Edits to a nanobody against a Chloroflexota NADH-quinone oxidoreductase

Target sequence: MDVAAVVQALQAAFPDCDVAARAVSIDDTFVTLPVGALRTAIELLHERFDLYHLSTITGIDTGEAVEILYHFWDRRGLTLRIVLPYDALHVASVTDLIPGAAFYEREIIEMLDVMVEGHPDPRPMLLPDDWDEGAPLRKQTEAV

Starting nanobody, numbered sequentially along the chain: EVQLVESGGGLVQAGGSLRLSCVASGITISGDTLAWYRQPPGNERDWVATIFLDLTLYADSVKGRFTVSRDNAKNTLYLQMNSLEPEDTATYYCWDSWNRIWGQGTLVTVSS

Here is the predicted structure of the unmutated complex.
């Protein structure tokens, strides 16, 4: 996978967006995209670069926003980074493009209280059925 | 404190050359998407060049005359400007697209 070519293609596909990239190592590059660009970006990775392998999805509550990271791999890592503001914790499911993503998306829903629109089975899978302490990976700092 | 600081601007005759530098402090810019923009007097800020890894992109108006580069050990972005024309007169800004930070700018004046 030619990472510079991938970044150039994503920048060209979203010319009105600030598509920013950072090579965090020789083998790992992050690309920040608007949430609305996620599905089109994945289609571009599939169709133009044969980048099909999604290794995992991780989520991080930074204290300012929730970041969702879509980790792709083809001899090198390419991670699509989506930043969700706290008042808009939603993202479209990618399971129709990547059926194996369903498990990772359920984890994001359960642990970070993110709405994954169109998920085929959004039920909890990791926490006990009687869990009532909120999303355990969200920051515990109270507003106000 | 996080800053991008441009330098190397000045007055130059048409056909001359200048090299601009942008030194980052408080952040590391290696690996980031970095760019140069310019703002001609009384006009909007225009894109000039972008660098990411080995990828370099240039506005049509500067292709073949300008070269963007970086030195990761010095945390510095460069713009080599050759064959300067009066229409290249502008304040030049560096931009870190990942951190979304502008430099303060350096003025380049190209006289006839």
């Amino acid at each position: 996978m030619d990472v510079a070519a991938v970044v150039q293609a994503l920048q060209a596909a979203f010319p009105d967006c600030d598509v920013a990239a950072r090579a965090v190592s020789i083998d790992d590059t992050f690309v920040t995209l608007p949430v609305g660009a996620l599905r089109t970006a994945i289609e571009l990775l599939h169709e133009r670069f044969d980048l099909y392998h999604l290794s995992t999805i991780t989520g991080i509550d930074t204290g300012e926003a929730v970041e969702i990271l879509y980790h792709f791999w083809d001899r090198r890592g390419l991670t699509l980074r989506i930043v969700l503001p706290y008042d808009a914790l939603h993202v479209a499911s990618v399971t129709d493009l990547i059926p194996g993503a369903a498990f990772y998306e359920r984890e994001i829903i359960e642990m970070l209280d993110v709405m994954v629109e169109g998920h085929p089975d959004p039920r909890p899978m990791l926490l006990p059925d009687d869990w009532d302490e909120g999303a355990p990976l969200r920051k515990q700092t109270e507003a106000v | 404190e996080v800053q991008l600081v441009e330098s190397g601007g000045g007055l130059v005759q048409a056909g001359g050359s200048l090299r601009l530098s942008c030194v980052a402090s408080g952040i590391t810019i290696s690996g980031d998407t970095l760019a140069w923009y310019r703002q001609p007097p009384g006009n909007e800020r225009d894109w000039v060049a972008t660098i990411f890894l080995d990828l370099t992109l240039y506005a049509d108006s500067v292709k073949g005359r300008f070269t963007v580069s970086r030195d990761n050990a010095k945390n510095t972005l460069y713009l080599q400007m050759n064959s300067l024309e009066p229409e290249d007169t502008a304040t030049y800004y560096c931009w870190d697209s990942w951190n979304r930070i502008w430099g303060q700018g350096t003025l380049v004046t190209v006289s006839s």

The site centered on a target strand, A20 to A23, with loop residues D18 and V19 leading into it. Nearby lay further strand residues (T29 to T32, R81) and a helix face (V3, A4, V7, Q8, Q11). All structures and binding outcomes here were computed, and none was measured.

Initially, binder G31 and T33 in CDR1 formed backbone hydrogen bonds with the strand, while F52 in CDR2 and W98 in CDR3 packed against it. Binder D32 paired with target R22, and binder R100 with target D18. Each design was built on and compared with the best so far, called the reference.

The first design, S30V with G31L, left predicted binding about the same. Binder position 30 had no stable contact either way. L31 kept glycine's backbone hydrogen bond to target A23 and added packing there, without evident benefit. Neither edit was kept.

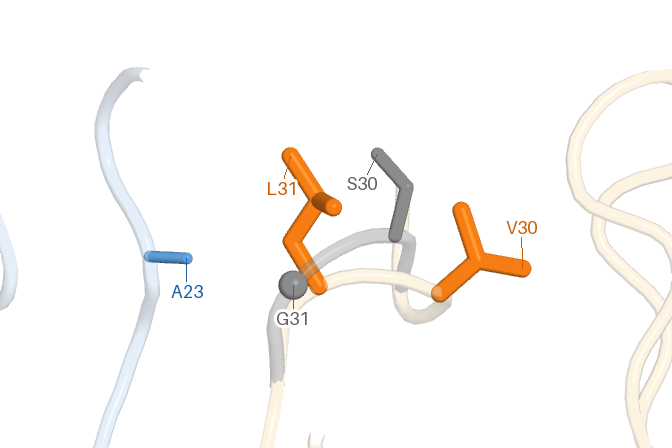
S30V and G31L near target A23, with old side chains gray, new ones orange and target residues blue. These views use one predicted model apiece and draw its polar contacts as dashes; the text follows the consensus of the predictions, so the two can differ.

L53W with L55I was predicted to impair binding severely. In CDR2, L53 had rested on target A23 and L55 on target Q8, but the variant could not be placed reliably. Tryptophan's bulk or isoleucine's branching may have fitted poorly, and both were dropped.

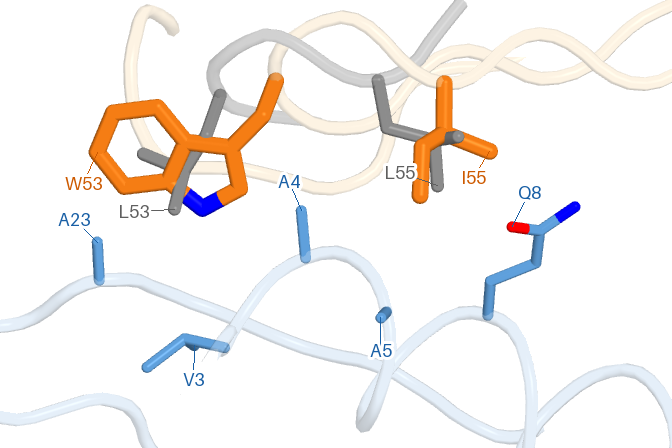
L53W and L55I with target V3, A4, A5, Q8 and A23.

With F52V and W98L, predicted binding was far weaker. F52 had bridged target helix residues A4 and V7 and strand residues A21, R22, A23 and T29. W98 had covered target A20 to R22, F30 and R81. No credible complex emerged, plausibly because the smaller side chains could not cover these surfaces.

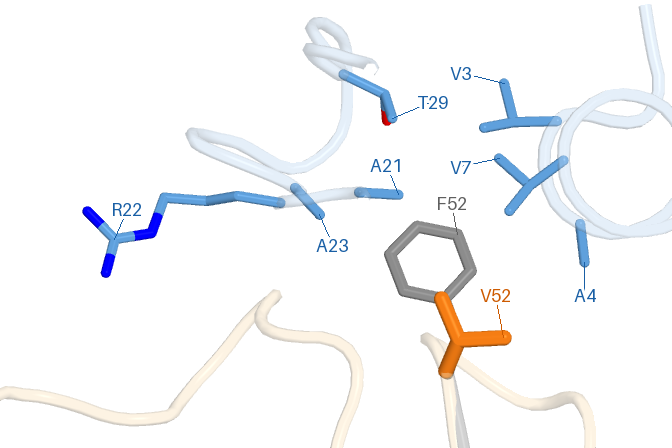
F52V laid onto the earlier pose, with target A4, V7, A21 to A23 and T29.

L57R with N99D was predicted to improve binding. In CDR3, N99 had only grazed target R22, whereas D99 formed a salt bridge with it. Position 57 in CDR2 merely traded a glancing contact with target Q8 for one with Q11. The charge pair seemed the likelier cause, though it was not tested alone. This design became the reference.

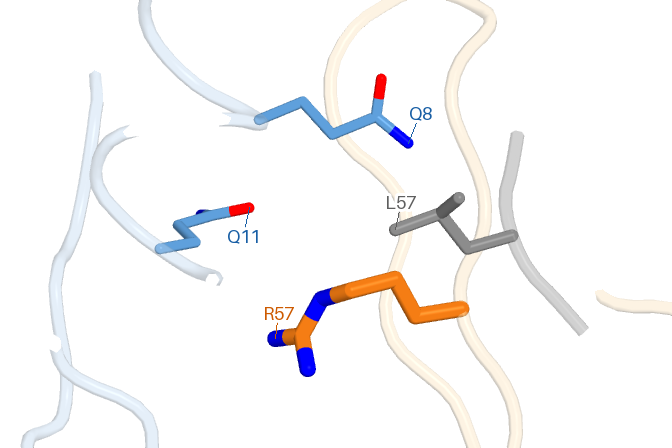
L57R beside target Q8 and Q11.

L55S alone gave stronger predicted binding and was carried forward. Leucine had packed on target A4 and Q8. Serine gave up A4 but stayed against Q8 and hydrogen bonded to it, while binder T33 gained packing on target A20. A small side chain apparently suited this partly polar stretch of helix.

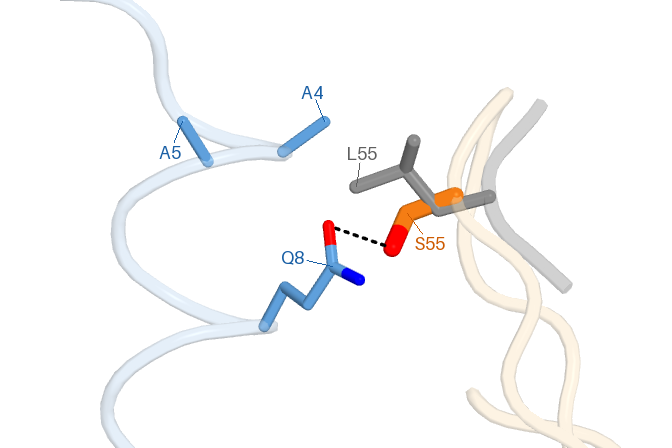
L55S beside target A4, A5 and Q8.

T33V was expected to make a weaker binder. Threonine had hydrogen bonded to target Q11 and the A21 backbone. Valine, similar in shape but lacking the hydroxyl, kept only the backbone pairing and some packing at A21. Other contacts rearranged, but the result suggested that this position needed a polar group, and threonine stayed.

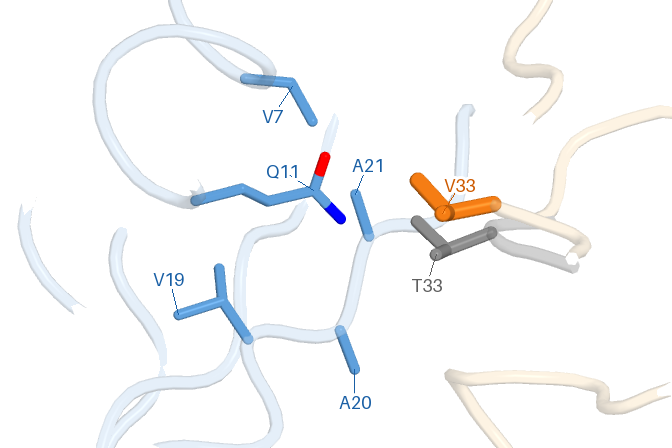
T33V with target V7, Q11 and V19 to A21.

G31L with F52I was predicted to be very harmful. No dependable pose remained to show what replaced the G31 bond to target A23 or the broad packing of F52. Since L31 had been tolerated earlier, suspicion fell on the loss of the aromatic ring.

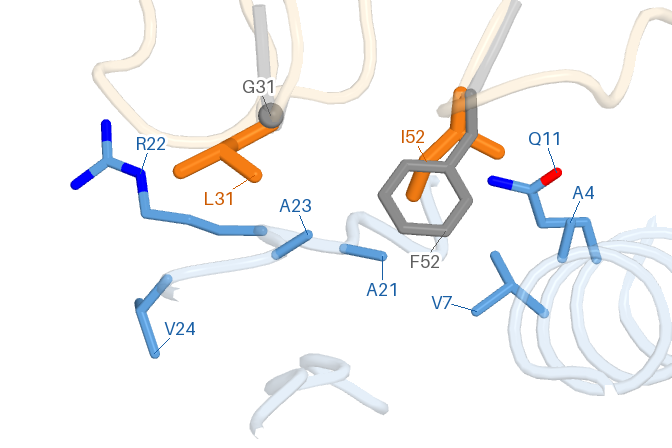
G31L and F52I laid onto the earlier pose, with target A4, V7, Q11 and A21 to V24.

T33K with R57E was predicted to be helpful, and both edits entered the reference. Lysine kept the hydrogen bond to target Q11 and the backbone pairing with A21. Its long, positive side chain also reached the target loop, forming a salt bridge with D18 and a hydrogen bond to the V19 backbone. Where R57 had packed on target Q8 and Q11, E57 hydrogen bonded to Q8. The new contacts apparently outweighed the loss of the binder's bonds from S97 and R100 to target D18, and from S55 to Q8.

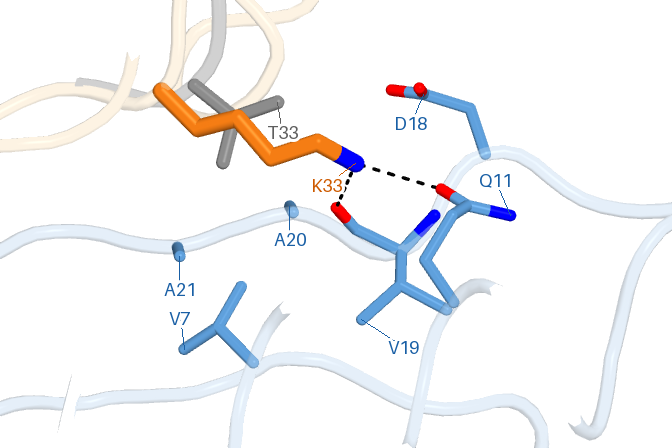
T33K with target V7, Q11 and D18 to A21.

F52D made predicted binding much weaker, and the model found no convincing pose. This single edit showed how much rested on binder position 52. A short, charged side chain was presumably a poor match for the largely nonpolar patch around target A4, V7, A21 and A23.

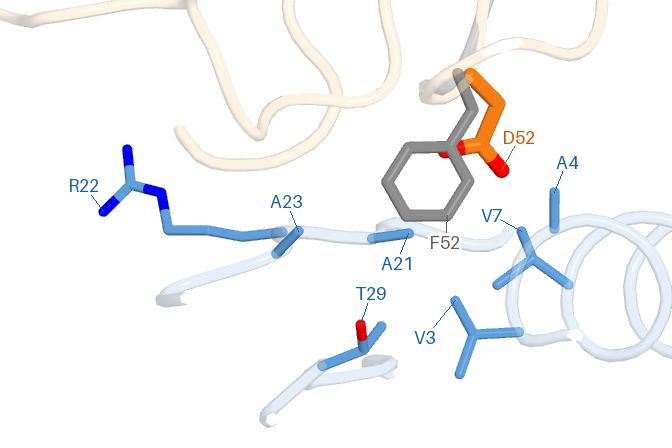
F52D laid onto the earlier pose, with target V3, A4, V7, A21 to A23 and T29.

L53I was predicted to be harmless but no improvement. Leucine had only brushed target V3 and A23 in this reference, and isoleucine packed on A23. That extra contact seemed to matter little, so leucine stayed.

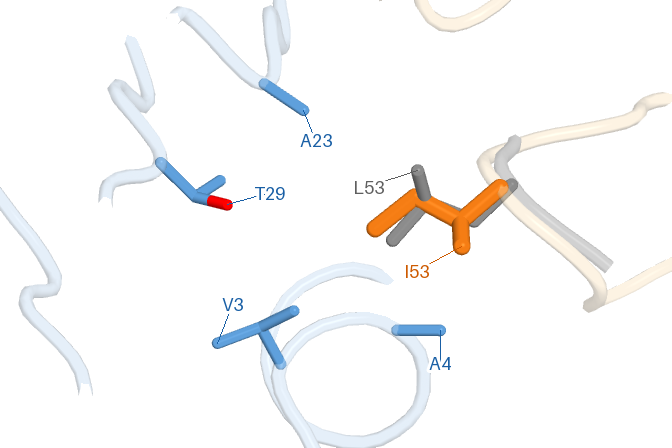
L53I with target V3, A4, A23 and T29.

G31L with F52N was predicted to impair binding. The nanobody shifted, with N52 hydrogen bonding to target Q11 and L31 packing on target A21, A23 and T29, where the ring had been. Position 31 lost its backbone bond, and K33 lost its links to target Q11, D18 and V19. Leucine may have partly filled the vacancy, but at the cost of the polar network.

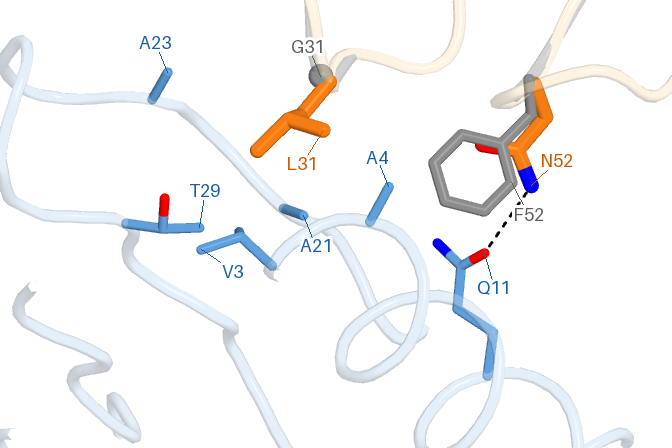
G31L and F52N, with the old binder laid onto the new pose, near target V3, A4, Q11, A21, A23 and T29.

F52V with S97D was expected to give a far weaker binder. S97 in CDR3 had packed on target A20 and hydrogen bonded to the A21 backbone, and the variant had no trustworthy pose. Aspartate near target D18 could have been repelled, but losing the F52 ring might have been enough by itself.

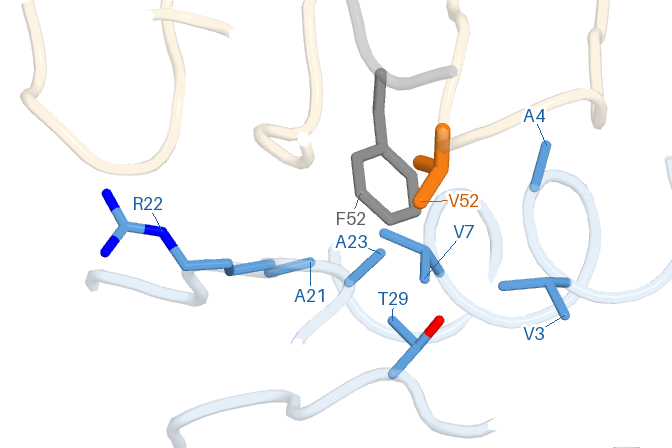
F52V with target V3, A4, V7, A21 to A23 and T29.

After K33A, predicted binding was much weaker. Alanine preserved the backbone pairing and packing at target A21 but could not reach Q11, D18 or V19. Binder W95 also lost its hydrogen bond to target D18, and E57 its bond to Q8. This isolated the lysine side chain as a major contributor.

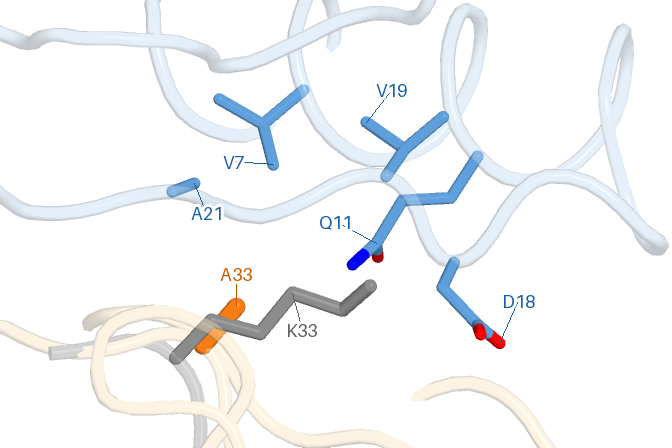
K33A with target V7, Q11, D18, V19 and A21.

W95R with W98S was predicted to be highly damaging. W95 had packed on and hydrogen bonded to target D18, while W98 had covered the strand and reached target F30 and R81. Arginine could in principle pair with D18, but no reliable complex formed. Losing both CDR3 rings probably removed too much packing.

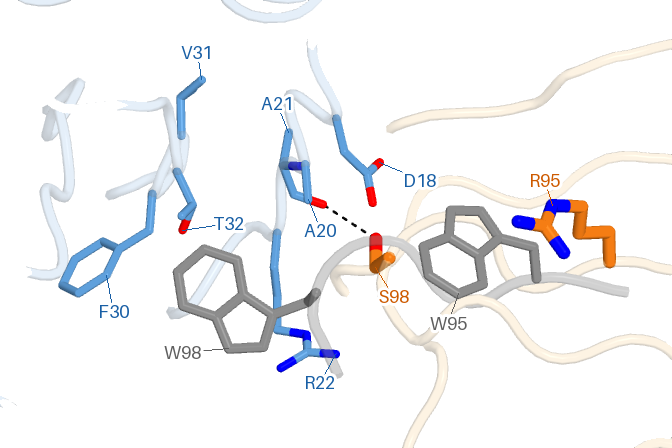
W95R and W98S with target D18, A20 to R22 and F30 to T32.

E57L with S97I sharply weakened predicted binding and left the pose uncertain. The edits removed the side chains that had hydrogen bonded to target Q8 and the A21 backbone, respectively. Leucine had occupied position 57 at the start, so a bulky, nonpolar residue at 97 seemed the likelier problem.

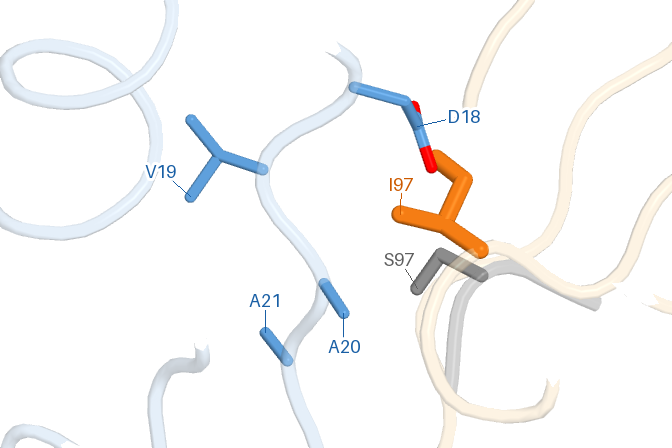
S97I laid onto the earlier pose, with target D18 to A21.

G31Y with S55A made no clear difference to predicted binding and was not adopted. Y31 kept the backbone bond to target A23 and packed on it. A55, like serine in this reference, only skimmed target A4 and Q8. The earlier gain at 55 may therefore have owed more to small size than to the hydroxyl.

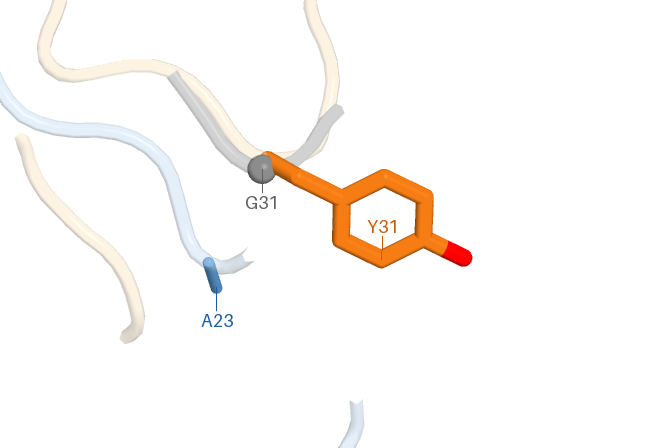
G31Y beside target A23.

L53F with S97K was predicted to impair binding greatly. L53 had lain lightly against target V3 and A23, and S97 directly against the strand, but the variant had no well-defined pose. Lysine might have crowded the strand or competed with binder K33 for target D18, although the larger ring at 53 could also have been responsible.

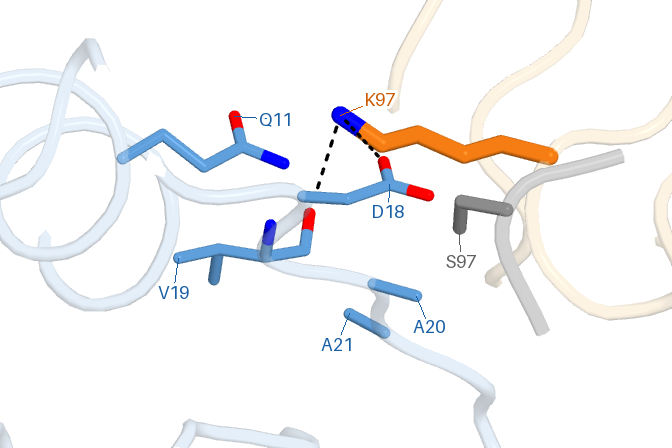
S97K with target Q11 and D18 to A21.

The best design overall came from the T33K and R57E step, and differed from the start by T33K, L55S, L57E and N99D. Its modelled interface was confident, and its predicted binding was far stronger than the starting nanobody's.

Its sequence: EVQLVESGGGLVQAGGSLRLSCVASGITISGDKLAWYRQPPGNERDWVATIFLDSTEYADSVKGRFTVSRDNAKNTLYLQMNSLEPEDTATYYCWDSWDRIWGQGTLVTVSS

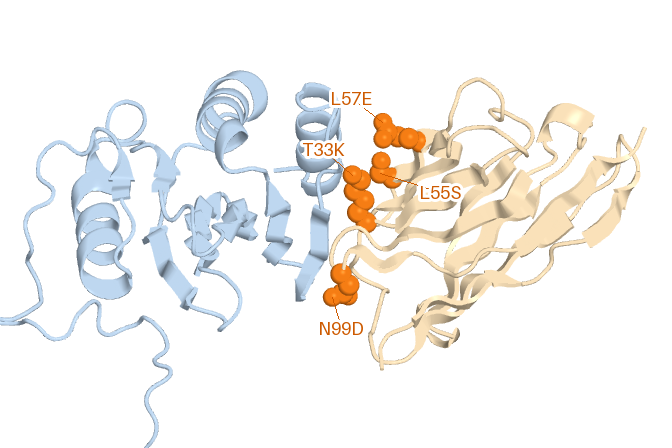
The final complex, with the target pale blue, the binder pale orange and side chains that differ from the start as orange spheres.

For this target, the predictions favored backbone pairing with the strand through binder positions 31 and 33, flanked by aromatic packing. The best-supported needs were phenylalanine at 52, between helix and strand, and a long, positive side chain at 33 reaching target Q11, D18 and V19. The favored design also had tryptophans at 95 and 98, aspartates at 32 and 99 facing target R22, a small residue at 55 and glutamate at 57 beside target Q8. Of these, only position 55 was edited alone.

Positions 30 and 31 tolerated hydrophobic replacements and 53 a conservative swap, but extra packing on target A23 brought no predicted gain. The predictions argued against replacing F52 with aliphatic or polar residues, or putting a short, nonpolar residue at 33. Less certainly, since these edits came in pairs, they also disfavored shrinking W98, placing an aromatic ring at 53, and swapping S97 for anything bulky or charged.